# Editing a minibinder against a TetR-type protein

The target was an HTH tetR-type domain-containing protein from Pseudomonadota: MKPKDDEKQRAIAQATFELVAQTGLSGLTMAEIARNAGLATSTLYVYYPSKDELISQLYQDAKTVTAARIMEGVVPGTPYRGRVRRIWGNLLRHRLDQYAEVVFQEQYYNSPWFTEGNREFSTRLMAGFFALMEEGQQQEILKAVPIPLLTASLVGSVRETGNLIRTQVLPDEEAVHQMAFGLCWDAIKA

The starting design was a 66-residue minibinder: MERKKTLAREYIDKYGDSEEDFQKILQEIVRAAPGKDAYLAIRKFREEIEEEAEKNPRFRKFASYF

Backbone model:
Amino acid sequence: MKPKDDEKQRAIAQATFELVAQTGLSGLTMAEIARNAGLATSTLYVYYPSKDELISQLYQDAKTVTAARIMEGVVPGTPYRGRVRRIWGNLLRHRLDQYAEVVFQEQYYNSPWFTEGNREFSTRLMAGFFALMEEGQQQEILKAVPIPLLTASLVGSVRETGNLIRTQVLPDEEAVHQMAFGLCWDAIKA
Amino acid sequence: MERKKTLAREYIDKYGDSEEDFQKILQEIVRAAPGKDAYLAIRKFREEIEEEAEKNPRFRKFASYF
Repeated sequence: MKPKDDEKQRAIAQATFELVAQTGLSGLTMAEIARNAGLATSTLYVYYPSKDELISQLYQDAKTVTAARIMEGVVPGTPYRGRVRRIWGNLLRHRLDQYAEVVFQEQYYNSPWFTEGNREFSTRLMAGFFALMEEGQQQEILKAVPIPLLTASLVGSVRETGNLIRTQVLPDEEAVHQMAFGLCWDAIKA
Repeated sequence: MERKKTLAREYIDKYGDSEEDFQKILQEIVRAAPGKDAYLAIRKFREEIEEEAEKNPRFRKFASYF
């Protein structure tokens, strides 16, 4: 594979993230992606044989970034609530800073086009997060409910807090973050 | 003499090649990448790993962590 330049790859990714975040996957075409990336459709097909392959590759790249970022600065052996607070904050920051990329992941994950292969890929990347949730349950710090519900509560808290900040209903300030996390923590703690 | 190391080889030499080391490497790549371009840095790392795995069996195990 050649060094098809970084500029083209960036343009394709940005166009895809933004289009999916705005209008979803169902109306998306390779021609529309190419147009918004400033490329001929034939050029786009040289790099990606299909829309499905393009979406899958971009999802894997974006999910890998998300997985790496959520665990940044989480130090084993430190107090458990503080580790969850760090993960919550990392997710919020990533969502605010890379909104289209994050929403693209959500749209694809929740779509009928999401593949079993990508589910397995995502589960492997998120193993450290799931292990942390299991640790909290084993220590009776977190509620004894299915881990998908704990995950949904944590991620949902981040998403809706991010929406309030992004639409300027609430400011991007530490006091707001602390109140929002406090509500999230009270929902998941034993 | 092959004098240039790929970025992938530099990270593996520095941090190791276990699954735990792999996770730390991903975090470092993302931390070091310019803001909006972290996914590109990850893509390049994956491509380098896959290329090395074709030439070096040691990298095949490492590639399996993706």

The site was mostly helical. Binder helix 2 lay against target residues T64, V65, A68 and R69. Binder helix 3 also reached T64 and V65, and faced a more polar region containing the target's D6, R10, Q57, Q60 and D61. The binder's last residue, F66, met target F121.

All structures and outcomes described here were predicted by a structural model and remain unverified by experiment. Each variant was made from, and compared with, the best design so far, called the parent.

## 1. Variant F66N

The F66N variant was predicted to bind the target less strongly than the parent. In the binder's terminal loop, phenylalanine had rested against target F121, which asparagine only grazed. A small polar amide was probably a poor substitute for contact between aromatic rings. The edit was discarded.

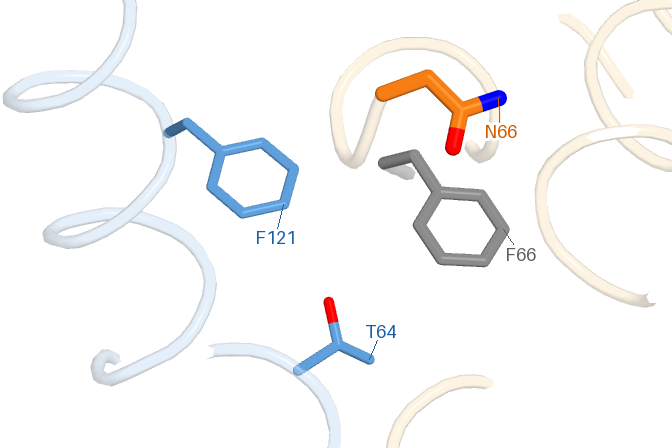
F66N beside target T64 and F121, with the old side chain in gray, the new one in orange and target residues in blue. In every panel, a dashed line is a polar contact in that particular model; the description keeps to bonds found in a majority of the models.

## 2. Variant E19R

With E19R in place, the binder was predicted to outbind the parent. The glutamate, on helix 2, had made no lasting contact with the target, whereas arginine hydrogen-bonded to the backbone of target R124. Arginine's long reach and ability to donate hydrogen bonds plausibly explained the gain. Elsewhere, binder R46 gained contact with target F121 and lost its salt bridge to D61. This variant became the parent.

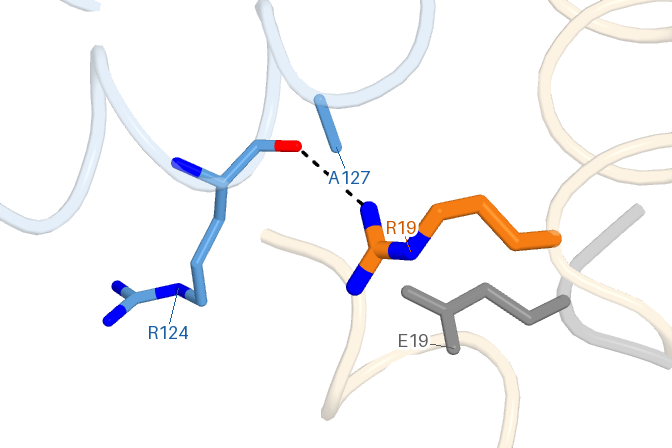
E19R with target R124 and A127.

## 3. Variant V30L

For this binder, V30L helped predicted binding. Both side chains lay against target V65, A68 and R69 from helix 2, so the longer leucine may simply have filled the space better. Nearby, binder L26 gained contact with target A68, and binder Q27 hydrogen-bonded to that residue's backbone, although binder A38 and Y39 lost some contacts. V30L was carried forward alongside E19R.

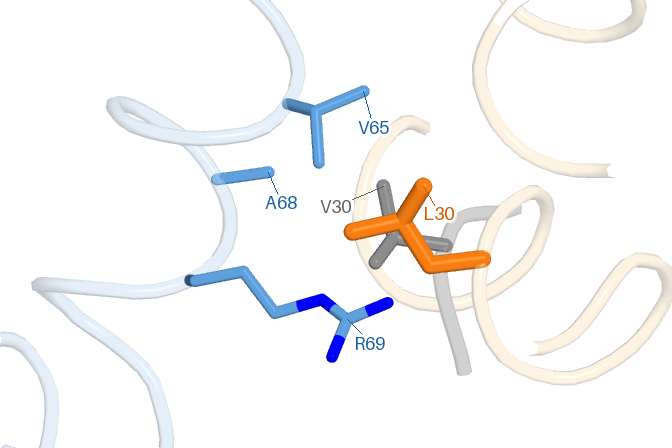
V30L with target V65, A68 and R69.

## 4. Variant Q27Y

Binding of the Q27Y variant was computed to be weaker than the parent's. Glutamine, on helix 2, had touched target A68 and E72 and hydrogen-bonded to the A68 backbone. Tyrosine retained only the E72 contact, probably because its rigid ring could not place a donor where the flexible amide had. The parent was retained.

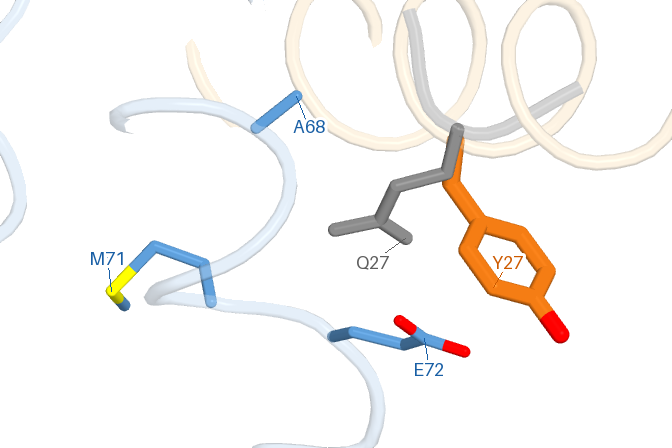
Q27Y with target A68, M71 and E72.

## 5. Variant L26I

With L26I, the binder was predicted to fall far short of the parent. Leucine had reached target T64 and A68 from helix 2, but isoleucine reached only T64. Binder Q27 and L30 also lost their hold on A68. Isoleucine branches closer to the backbone, and this difference in shape may have disturbed the seating of the helix. Leucine was kept.

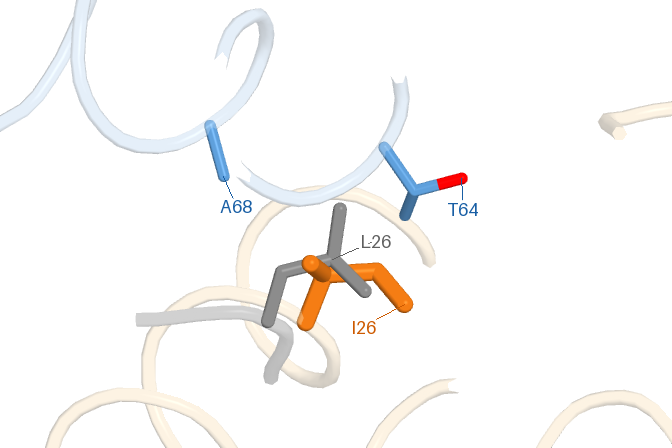
L26I with target T64 and A68.

## 6. Variant R46L

The R46L edit greatly hindered predicted binding. From helix 3, arginine had hydrogen-bonded to target Q57 and Q60, touched F121 and, in this parent, formed a salt bridge with D61. Leucine lay against target T64 and F121 but could supply none of the polar bonds, a loss that nonpolar contact apparently did not repay. The edit was dropped.

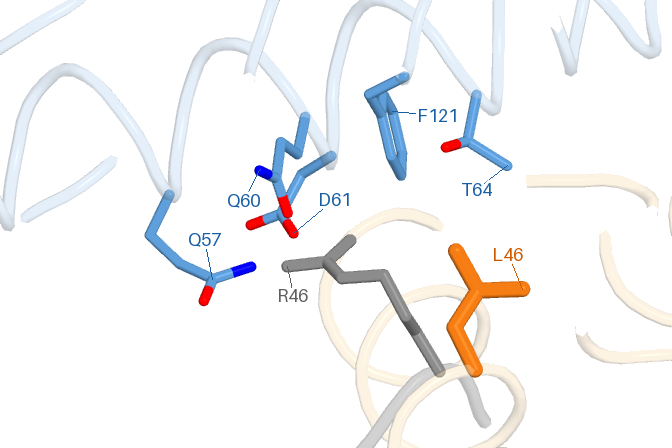
R46L with target Q57, Q60, D61, T64 and F121.

## 7. Variant F22R

The F22R variant was predicted to bind less strongly than the parent. Phenylalanine, on helix 2, had leaned on target L125. Arginine kept that contact and added a hydrogen bond to the L125 backbone, but binder Q27, Y39 and R46 lost packing against target A68, D61 and F121, respectively. Those losses may have outweighed the new bond, and F22 stayed.

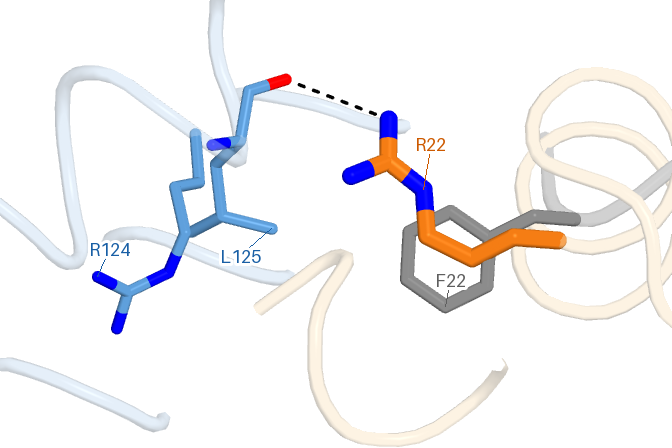
F22R with target R124 and L125.

## 8. Variant R19Q

With R19Q in place, the binder was expected to underperform the parent. Arginine had bonded to the backbone of target R124 and rested on A127, while glutamine only brushed them. Glutamine can also donate hydrogen bonds, so arginine's length or charge probably mattered at this helix 2 position. R19 was retained.

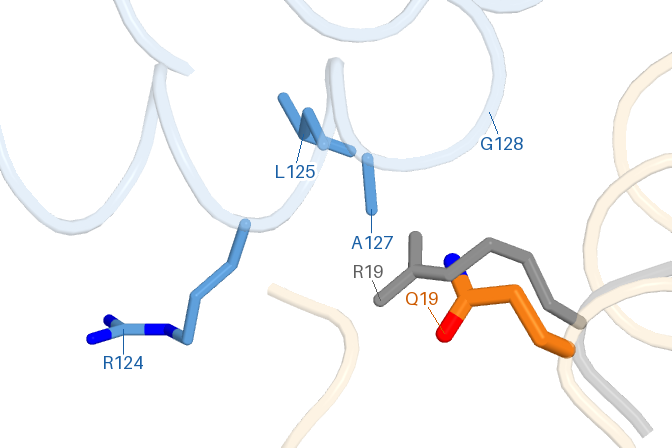
R19Q with target R124, L125, A127 and G128.

## 9. Variant I42Q

For this binder, I42Q sharply reduced modelled binding. Isoleucine, on helix 3, had sat against target T64 and V65. Glutamine kept T64 and hydrogen-bonded to target D61, but lost V65. The result suggested that nonpolar packing was worth more here than an added polar bond. The parent was unchanged.

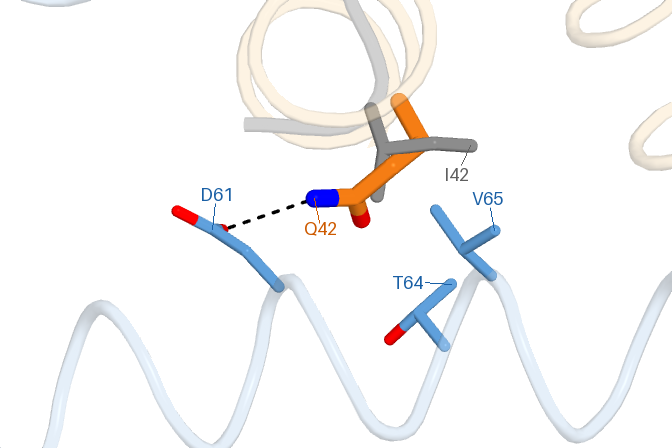
I42Q with target D61, T64 and V65.

## 10. Variant R46N

Predicted binding of the R46N variant was far weaker than the parent's. Asparagine only grazed target T64, and arginine's contacts with target Q57, Q60, D61 and F121 disappeared. Although polar, asparagine is uncharged and was probably too short to reach these partners from helix 3. The edit was set aside.

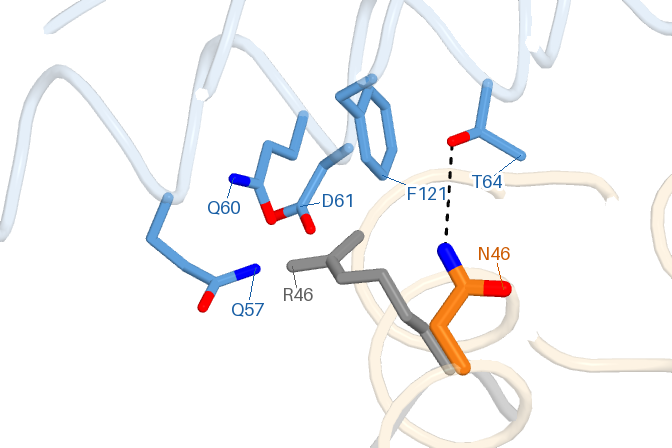
R46N with target Q57, Q60, D61, T64 and F121.

## 11. Variant I42K

With I42K, the binder was predicted to underperform the parent by a wide margin. The variant could not be placed reliably on the target, so its contacts were unknown. Lysine would bring a charge to where isoleucine had met target T64 and V65, and, as with glutamine, lost nonpolar packing was a plausible cause. I42 was kept.

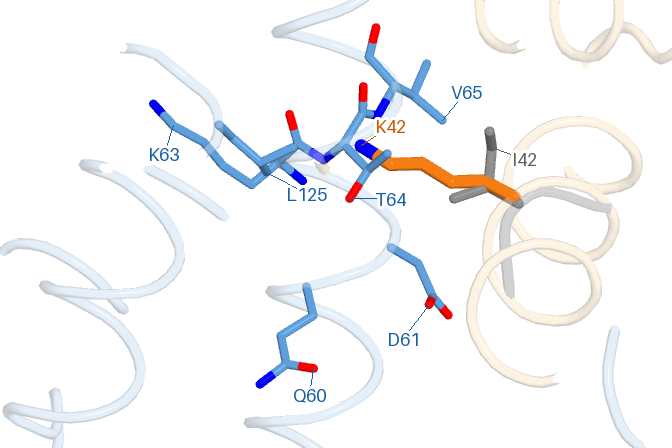
I42K laid onto the parent's pose, with target Q60, D61, K63, T64, V65 and L125.

## 12. Variant S64Q

The S64Q edit was roughly neutral for predicted binding. On helix 4, serine and glutamine alike only skimmed target R124, consistent with a peripheral side chain that contributed little. The parent remained in place.

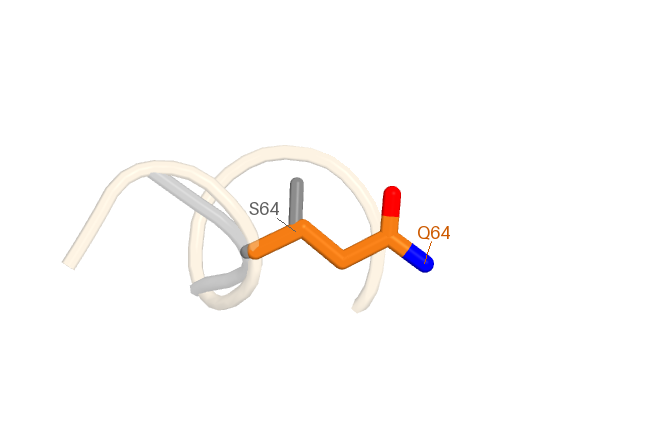
S64Q, with no target residue near enough to be drawn.

## 13. Variant A38P

The A38P variant was computed to bind less strongly than the parent. Alanine had lightly touched target V65, and proline lightly touched V65 and R69, so these contacts explained little. Proline restricts the backbone and may have shifted the early part of helix 3, where binder K36 lost packing against target Q14 and binder D37 gained it against target R10. Alanine stayed.

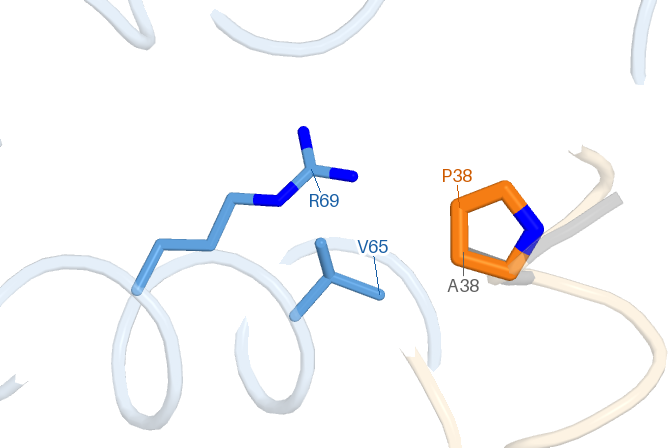
A38P with target V65 and R69.

## 14. Variant F66E

With F66E in place, predicted binding fell far below the parent's. In this parent, the terminal phenylalanine lay against target F121 and L125, and its backbone hydrogen-bonded to R124. Glutamate held no stable contact, and binder F22 also lost target L125. Like asparagine, it seemed ill suited to this nonpolar patch, with its charge perhaps an added penalty. The edit was discarded.

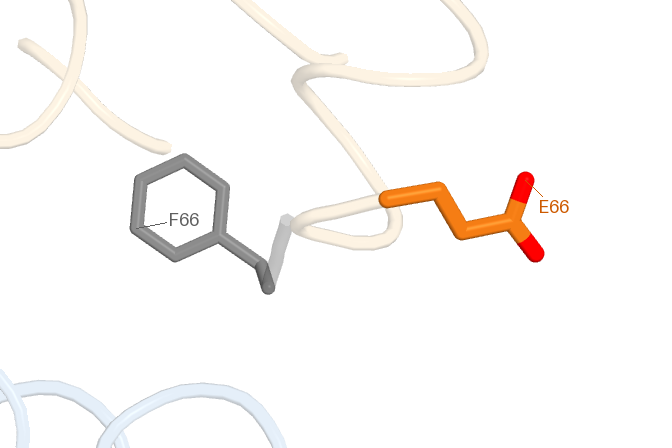
F66E, with the parent laid onto the new pose and no target residue near enough to be drawn.

## 15. Variant R46W

For this binder, R46W greatly hindered modelled binding. Tryptophan touched target T64 and F121 and hydrogen-bonded to T64, but gave up arginine's bonds to Q57, Q60 and D61. Together with leucine and asparagine, it suggested that this helix 3 position needed both reach and positive charge. R46 was retained.

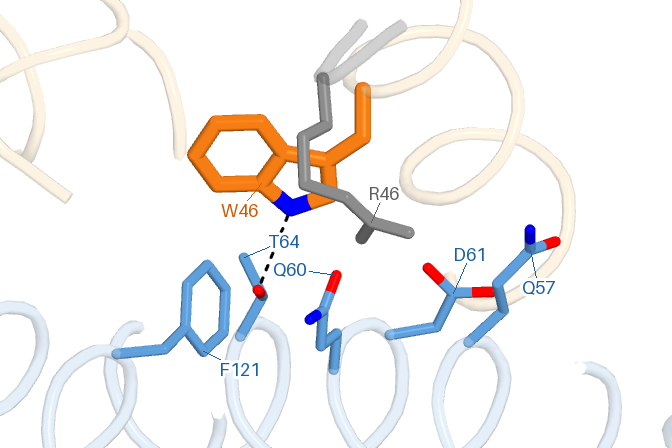
R46W with target Q57, Q60, D61, T64 and F121.

## 16. Variant Y65D

The Y65D variant was predicted to bind far less strongly than the parent. The backbone of this helix 4 tyrosine had hydrogen-bonded to the backbone of target L125, whereas aspartate only brushed R124 and L125. Since the lost bond did not involve the side chain, the ring may have helped hold the binder's end in position. The edit was not kept.

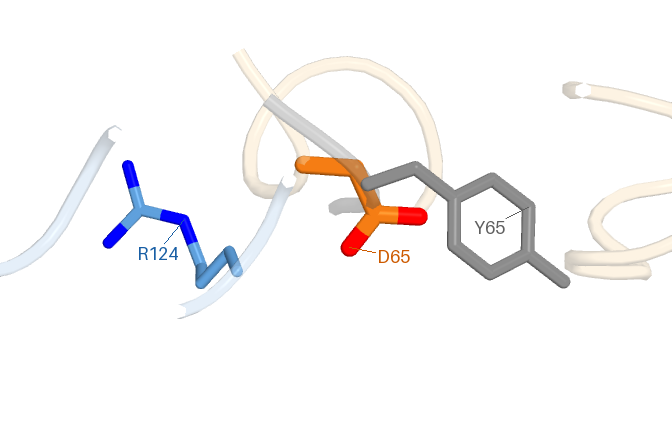
Y65D with target R124.

## The resulting design and the target's preferences

The best design carried E19R and V30L and was predicted to bind far more strongly than the starting design.

Its sequence was: MERKKTLAREYIDKYGDSREDFQKILQEILRAAPGKDAYLAIRKFREEIEEEAEKNPRFRKFASYF

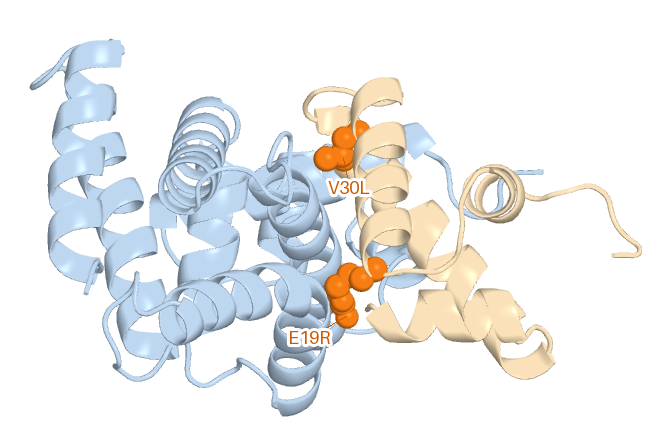
The final complex, with the target in pale blue, the binder in pale orange and the side chains changed by E19R and V30L as orange spheres.

The predictions favored well-fitted nonpolar side chains against target T64, V65 and A68: leucine at binder positions 26 and 30, and isoleucine at 42. Around target F121 and L125, they favored aromatic residues at binder positions 22, 65 and 66.

Polar positions appeared to need the reach and geometry to meet particular partners. Arginine was preferred at binder position 46 for target Q57, Q60 and D61, and at 19 for the target R124 backbone, while glutamine at 27 suited the target A68 backbone. Binder Q23, K36, Y39, L40, R43 and K44 also lined the interface, but alternatives there were untested.

The predictions argued against polar or charged replacements at the binder's nonpolar and aromatic positions, shorter or uncharged replacements for R19 and R46, isoleucine at 26, tyrosine at 27 and proline at 38. They favored a new hydrogen bond from a previously idle position over one gained by replacing a side chain that already fitted the target.